# Side-chain replacements in a minibinder for cytochrome c6

The target is cytochrome c6 from Methylotuvimicrobium.

Target sequence: MSKSLKIALFSALSLTAVGVAQANDVFNKNCVACHAGGKNVMNPDKTLSSESLEKNGVNSLDAIKKLVSEGKSPMPGFASTLSKEEIESVSAYVLEQAKKGW

Starting binder sequence: QSYEEFFRGEAGDKAAEAYLAIMKRAARANPKTKERLLRYYKEALRALEEGKLDEMDEEYYSEAVRAFVRRNAERLKEALKEIEAQ

Here is the predicted structure of the unmutated complex.
């Protein structure tokens, strides 16, 4: 009885950790090298803060999806390396994090 | 810390390595991406060789990009050769 209950609780905890990791996977694999914390290593004046996104006209889901898909040198376009679903997921993440202040 | 010092350090070295891997994969997968990145970096490398890198338009070639190119010129040249070979 008690041993089975401990195993069930441990399993439930593992499931929550996996869910959180998957929510950030595309960003962590493809974006974080330059954009950790909403920064921009290759163009520090054009960050992913809400203020910067608005100033640069990329403060909507569709605008971010277009930029991620097409790129803008030095940032490459990802249309052929990420699925449309992955591009939507990471673009929504960026917009959500920008609203939270990273 | 200057951008040159950043790219000389461990964090900057890892960022450059990760960026070049991402750039190569994207360029190999998409001909338009390949053409844009080749043009962009060939112009920067030519400017570096001519001693004119600091004269480039900062709107297109930020201080950080120019530091990256200066510090990683050989890696970048090799990456461009790899992209063109495909």
């Amino acid at each position: 009885m008690s041993k089975s209950l401990k195993i069930a609780l441990f399993s439930a905890l593992s499931l929550t950790a996996v869910g959180v990791a998957q929510a950030n996977d595309v960003f962590n694999k493809n974006c974080v090298a330059c954009h950790a914390g909403g920064k921009n290593v290759m163009n520090p004046d054009k960050t992913l803060s809400s203020e910067s996104l608005e100033k640069n006209g990329v403060n909507s889901l569709d605008a971010i999806k277009k930029l991620v898909s097409e790129g803008k040198s030095p940032m490459p376009g990802f249309a052929s390396t990420l699925s449309k679903e992955e591009i939507e997921s990471v673009s929504a993440y960026v917009l959500e994090q920008a609203k939270k202040g990273w | 810390q200057s951008y040159e010092e950043f790219f000389r350090g461990e964090a900057g070295d890892k960022a450059a390595e990760a960026y070049l891997a991402i750039m190569k994969r994207a360029a190999r997968a998409n001909p338009k991406t390949k053409e844009r990145l080749l043009r962009y970096y060939k112009e920067a490398l030519r400017a570096l060789e001519e001693g004119k890198l600091d004269e480039m338009d900062e709107e297109y070639y930020s201080e950080a990009v120019r530091a990256f190119v200066r510090r990683n010129a050989e890696r970048l040249k090799e990456a461009l050769k790899e992209i063109e070979a495909q």

All structures and binding outcomes described here are computed predictions, not measurements.

1. The first mutant carries R36K in helix 3 of the binder, where arginine hydrogen-bonds to the backbone of target E70. The replacement is predicted to boost binding, and the mutant becomes the running best. Lysine keeps the hydrogen bond, while binder N30 gains packing against target S80. The slimmer positive side chain may let this part of the binder settle more closely.

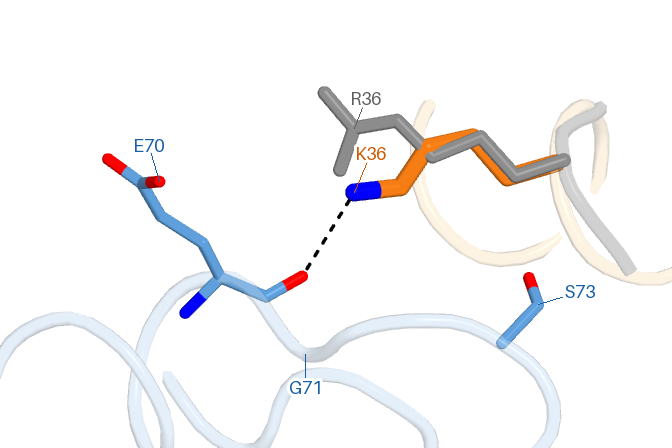
Binder R36K is shown with the old side chain in gray, the new in orange, and target E70, G71 and S73 in blue. Dashes in these pictures mark polar contacts in a single prediction; only those that persist from model to model count as bonds in the text.

2. T33Q, L37F, Y40L and A47K all fall in helix 3. Binder T33 rests on target P76, L37 grazes target S73, P74 and P76, Y40 lies against target S73 and P74, and A47 has no lasting contact. Together they are predicted to diminish binding and are dropped. Q33 hydrogen-bonds to the target G77 backbone and F37 meets P76, but L40 hardly reaches S73. Binder Y19 also loses target C34, and binder N30 loses target S80. These losses may outweigh the gains.

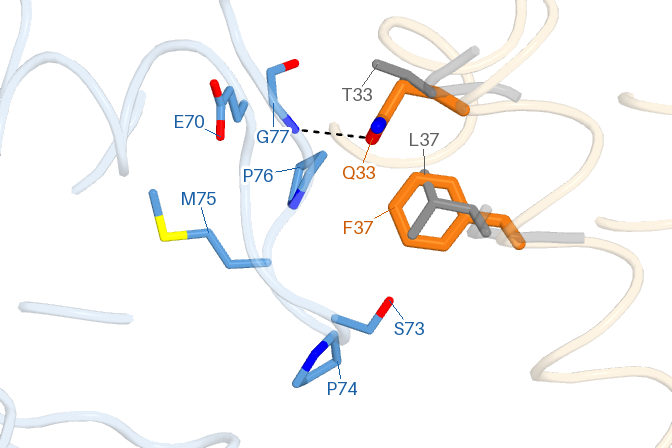
Binder T33Q and L37F appear with target S73, P74, P76 and G77.

3. This mutant combines F6S, Y19I, R25V and F68M. Binder F6 touches target V41, F68 touches target M42, and R25 brushes target N30 and T81. Y19, in helix 2, nestles against target C34, M42 and P74 and hydrogen-bonds to the P74 backbone. The set is predicted to diminish binding sharply, and no reliable bound arrangement emerges. Removing three aromatic rings probably strips away much of the nonpolar interface.

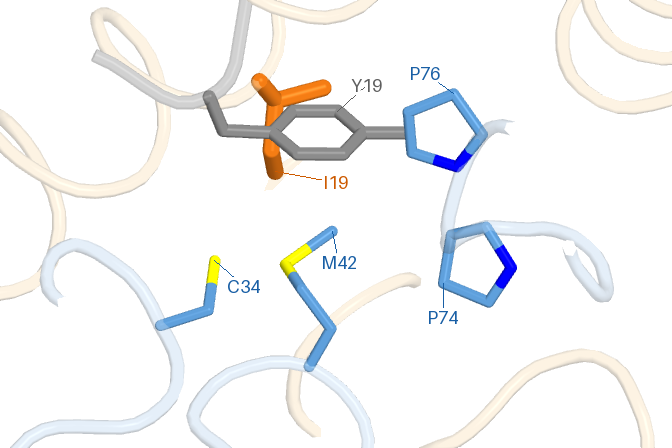
Binder Y19I is laid onto the earlier design's pose beside target C34, M42, P74 and P76.

4. E35R reverses the charge of a helix 3 residue that makes no persistent contact with the target. It is predicted to diminish binding, so the running best stays as it is. Arginine finds no steady partner either, and the contacts do not explain the result.

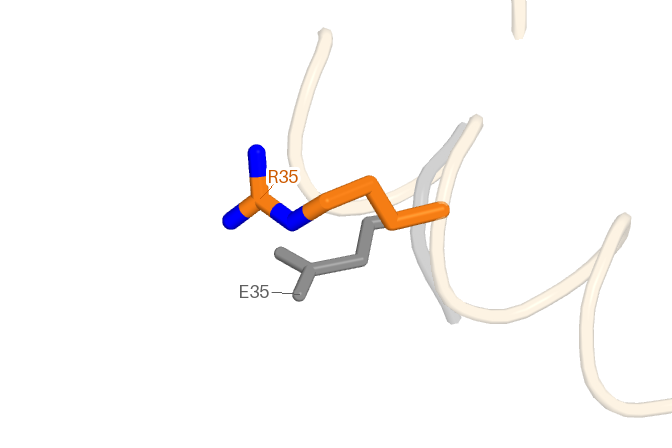
Binder E35R is shown with no target residue close enough to draw.

5. Next come A26V, L37A, E63K and I83M. Binder A26, in helix 2, sits on target P76, L37 only skims the target, and E63 and I83 in helix 4 have no regular partners there. This combination is predicted to boost binding, and all four replacements are carried forward. V26 spans target P76, F78 and T81, although A37 makes no steady contact and binder N30 loses its hydrogen bond to target S80. Valine plausibly fills space that alanine leaves empty, but its contribution is not isolated.

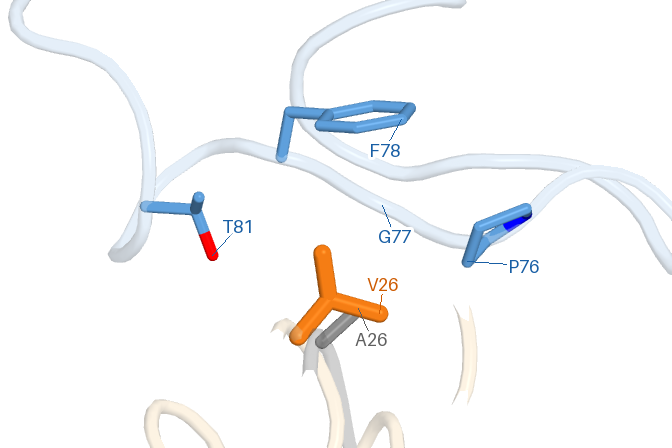
Binder A26V appears with target P76, G77, F78 and T81.

6. Y19W enlarges the ring lying against target C34, M42 and P74, while S62N alters a binder loop residue that hydrogen-bonds to the M42 backbone. The pair is predicted to diminish binding greatly. The binder can no longer be placed with confidence, so its new contacts are unknown. Tryptophan may be too bulky here, and it lacks the hydroxyl that tyrosine offers the P74 backbone.

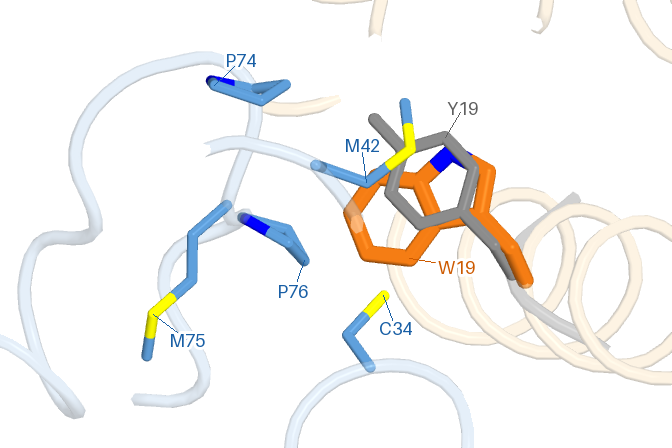
Binder Y19W is shown among target C34, M42, P74, M75 and P76.

7. S62D and V65R introduce charges where binder S62 bonds to the target M42 backbone and V65, in helix 4, presses against target M42 and P74. They are predicted to diminish binding severely, leaving no trustworthy model of the complex. A likely cost is drawing charged groups out of water onto a nonpolar methionine and proline surface.

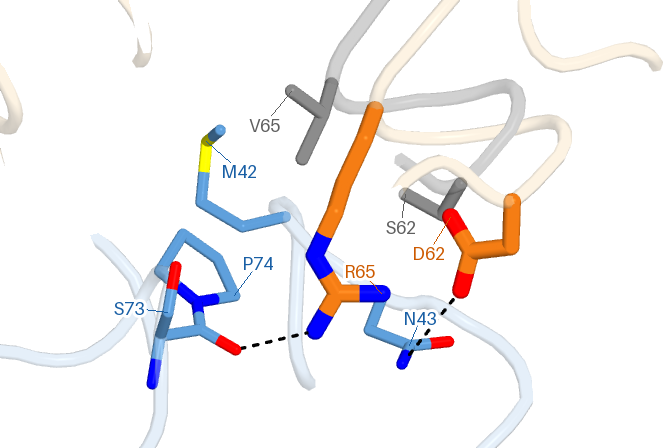
Binder V65R and S62D appear with target M42, N43, S73 and P74.

8. The single replacement I22E changes a helix 2 residue that lies against target N30 and F78. It is predicted to diminish binding strongly. Glutamate keeps the N30 contact but loses F78, while binder V26 parts from target T81 and V65 from target M42. New contacts from binder Y3 to target D45 and from A15 to target V41 do not compensate. The F78 ring appears to need a nonpolar neighbor.

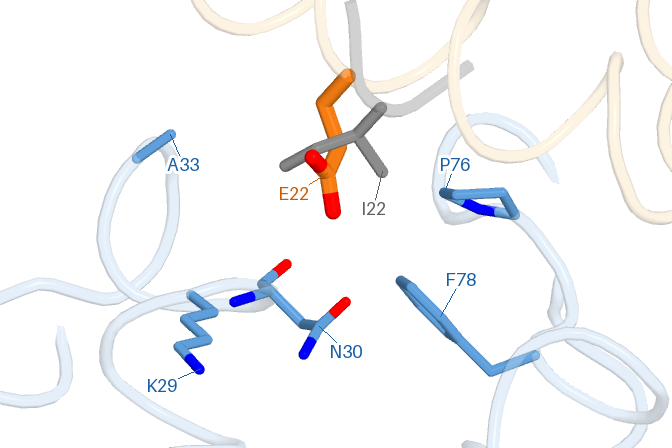
Binder I22E is shown with target K29, N30, A33, P76 and F78.

9. Y41V shortens a helix 3 residue that only brushes target M42 and P74. The change is predicted to diminish binding by a wide margin. Valine has no stable contact, and the interface shifts: binder V26 loses target P76 and F78, and Y40 loses target S73, while binder E59 and Y60 pick up target K72, with Y60 also meeting S73. The tyrosine may brace the binder in position despite touching the target so lightly.

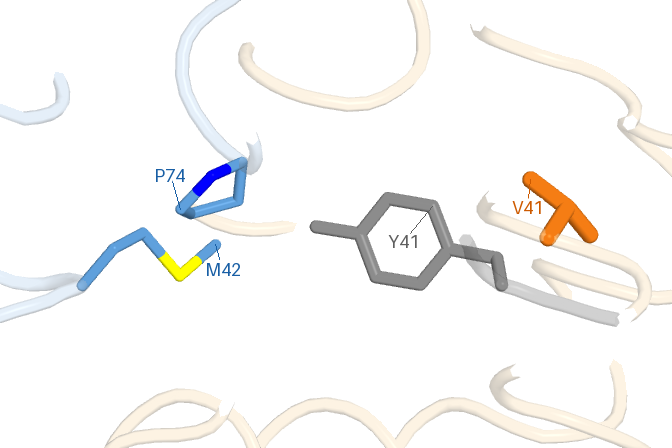
Binder Y41V appears beside target M42 and P74.

10. In helix 4, F68V replaces a ring that leans on target M42. On its own, it is predicted to diminish binding steeply. Valine still touches M42, so the pattern of contacts offers no explanation. The larger ring may cover the methionine more fully or better support the binder's own helices.

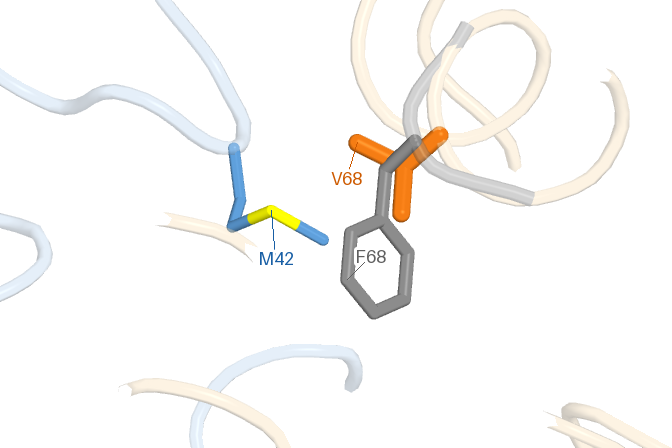
Binder F68V is shown beside target M42.

11. I22Y, R25Q, Y41I and F68L are made together. In the running best, I22 contacts target N30 and F78, R25 hydrogen-bonds to target N30, Y41 grazes target M42 and P74, and F68 rests on M42. The replacements are predicted to diminish binding drastically, and the binder's placement becomes uncertain. This fits the sensitivity of positions 22, 41 and 68 to single replacements, without identifying one cause.

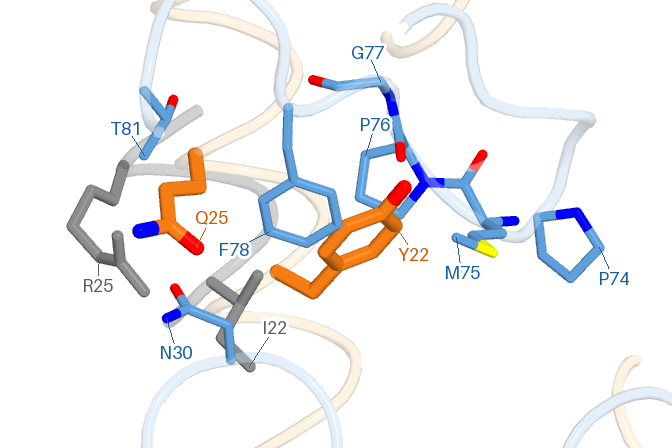
Binder I22Y and R25Q are laid onto the earlier design's pose near target N30, P76, F78 and T81.

12. T33Q lengthens the binder residue resting on target P76, and Y60P changes a loop residue in slight contact with target S73. This pair is predicted to diminish binding greatly, with no dependable docking arrangement. Proline could distort the loop by restricting its backbone, although T33Q, also present in mutant 2, may share the responsibility.

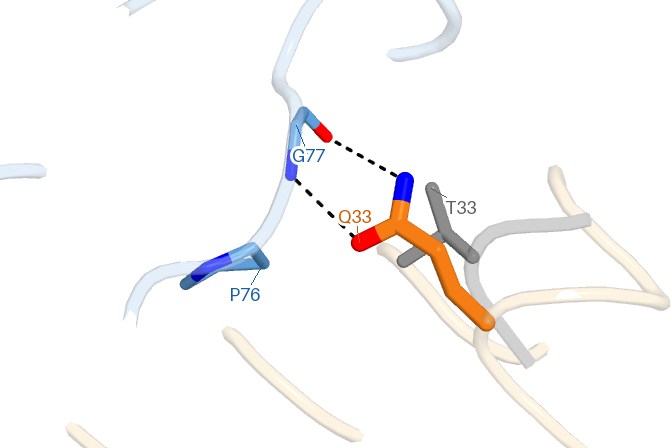
Binder T33Q appears with target P76 and G77.

13. V26I adds one carbon to the binder side chain that meets target P76, F78 and T81. The addition is predicted to diminish binding, and valine is retained. Isoleucine reaches the same residues, which suggests that the space is already filled and extra bulk only crowds it.

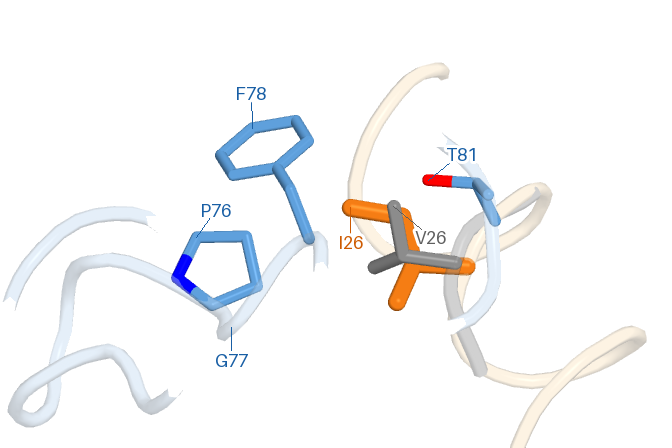
Binder V26I is shown with target P76, G77, F78 and T81.

14. This mutant carries I22T, V26A, Y60W and V65E. Binder I22 and V26 cover the area around target F78, Y60 skims target S73, and V65 lies on target M42 and P74. The combination is predicted to diminish binding severely, and no well-defined complex results. Shrinking two nonpolar side chains and charging a third probably weakens both hydrophobic patches at once.

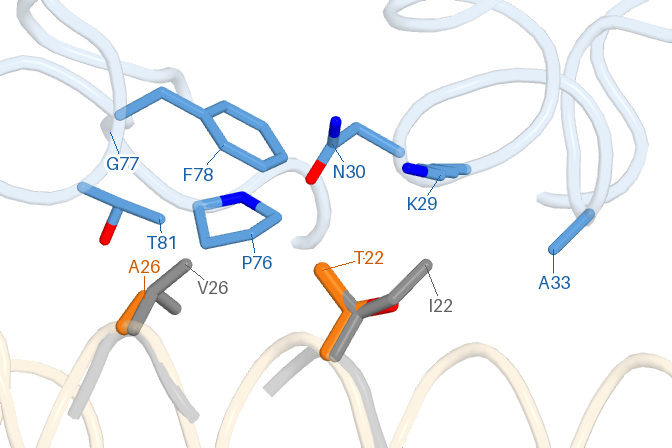
Binder V26A and I22T are laid onto the earlier design's pose near target N30, P76, F78 and T81.

15. E35R and A37D alter two helix 3 positions, neither in steady contact with the target. Together they are predicted to boost binding, and both enter the running best. D37 hydrogen-bonds to target S73, binder N30 bonds to the target G77 backbone, and binder T33 settles against G77. Aspartate is a short hydrogen-bond acceptor, well suited to a serine hydroxyl. It is the likelier contributor, since R35 still has no partner and was unfavorable alone, but A37D is not tested separately.

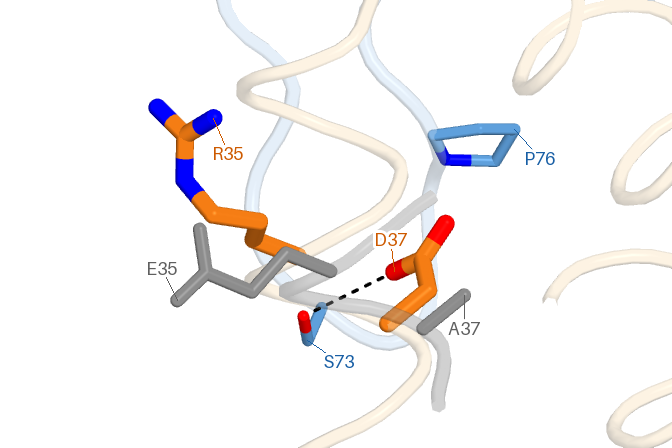
Binder A37D and E35R appear with target S73 and P76.

16. S62N now comes alone, at the binder loop position that bonds to the target M42 backbone and touches target N43. It is predicted to leave binding essentially unchanged and is not adopted. Asparagine preserves both interactions, though binder I22 loses target N30 and V65 loses M42. Either small, neutral polar residue seems to serve, which points to Y19W as the probable difficulty in mutant 6.

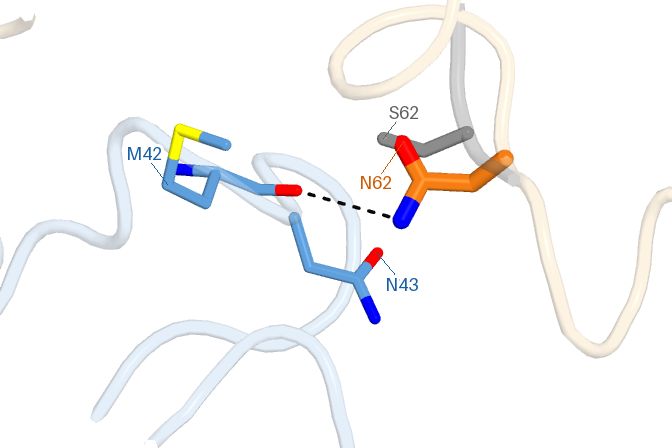
Binder S62N is shown beside target M42 and N43.

17. F6Y, Y19F, V26Q and T33M span three helices. Binder F6 touches target V41, Y19 lies against target C34, M42 and P74, V26 covers target P76, F78 and T81, and T33 now bonds to the target G77 backbone. The set is predicted to diminish binding sharply. Y6, F19 and Q26 keep their packing partners, and Q26 adds hydrogen bonds to G77 and T81. However, F19 cannot bond to the P74 backbone, M33 trades G77 for P76, and binder N30 loses its bonds to the backbones of target G77 and A79. The lost hydrogen bonds may matter more than those gained.

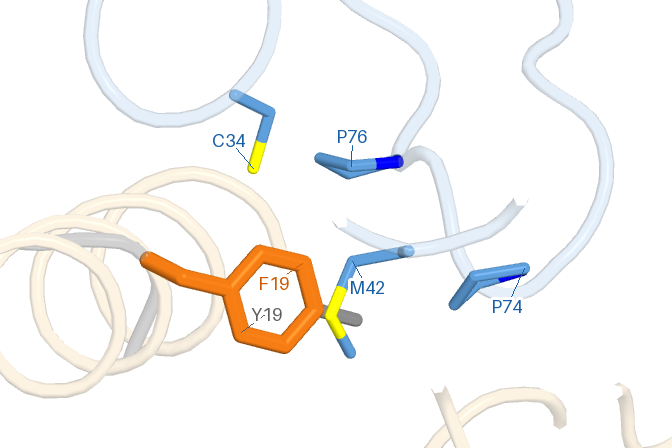
Binder Y19F appears among target C34, M42, P74 and P76.

18. Y41V is paired with F68P. Binder Y41 lightly touches target M42 and P74, and F68 lies against M42. The two replacements are predicted to diminish binding greatly, and the model cannot seat the binder reliably. Losing either ring is already costly, and proline may also disrupt helix 4.

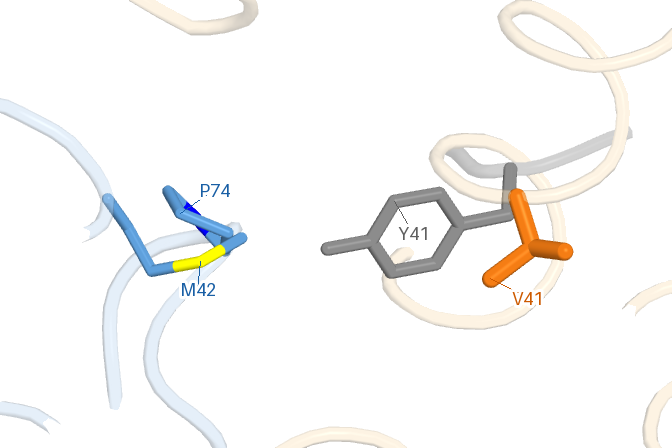
Binder Y41V is shown with target M42 and P74.

The best design overall is mutant 15. Relative to the start it carries A26V, E35R, R36K, L37D, E63K and I83M, which together are predicted to boost binding greatly, with a confidently modelled interface.

Final binder sequence: QSYEEFFRGEAGDKAAEAYLAIMKRVARANPKTKRKDLRYYKEALRALEEGKLDEMDEEYYSKAVRAFVRRNAERLKEALKEMEAQ

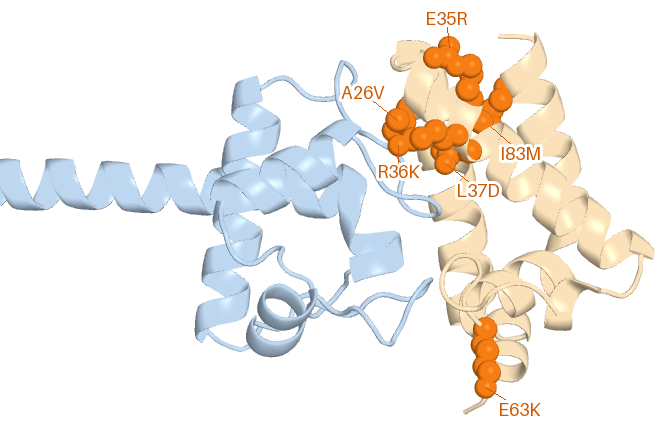
The whole final complex shows the target in pale blue, the binder in pale orange, and side chains that differ from the start as orange spheres.

For this target, the predictions favor nonpolar coverage of two patches. Around target M42 and P74, they favor tyrosine at binder position 19, which both packs and hydrogen-bonds, along with valine at 65 and aromatic rings at 41 and 68. Around target P76 and F78, they favor isoleucine at 22 and a valine-sized side chain at 26. Binder Y3, F6 and F7 extend the aromatic coverage to target V41 and P44, and Y40 covers target S73 and P74.

Beside these patches, the preferred design supplies polar partners. Binder N30 and T33 bond to the target backbone around G77, K36 to the target E70 backbone, D37 to target S73, and R25 to target N30. Binder E59 forms a salt bridge with target K46, and position 62 accepts serine or asparagine against the M42 backbone.

The predictions argue against placing charges on the nonpolar patches, enlarging position 26 beyond valine, and shrinking the rings at 41 or 68. They also favor keeping Y19, although it is only ever replaced alongside other residues.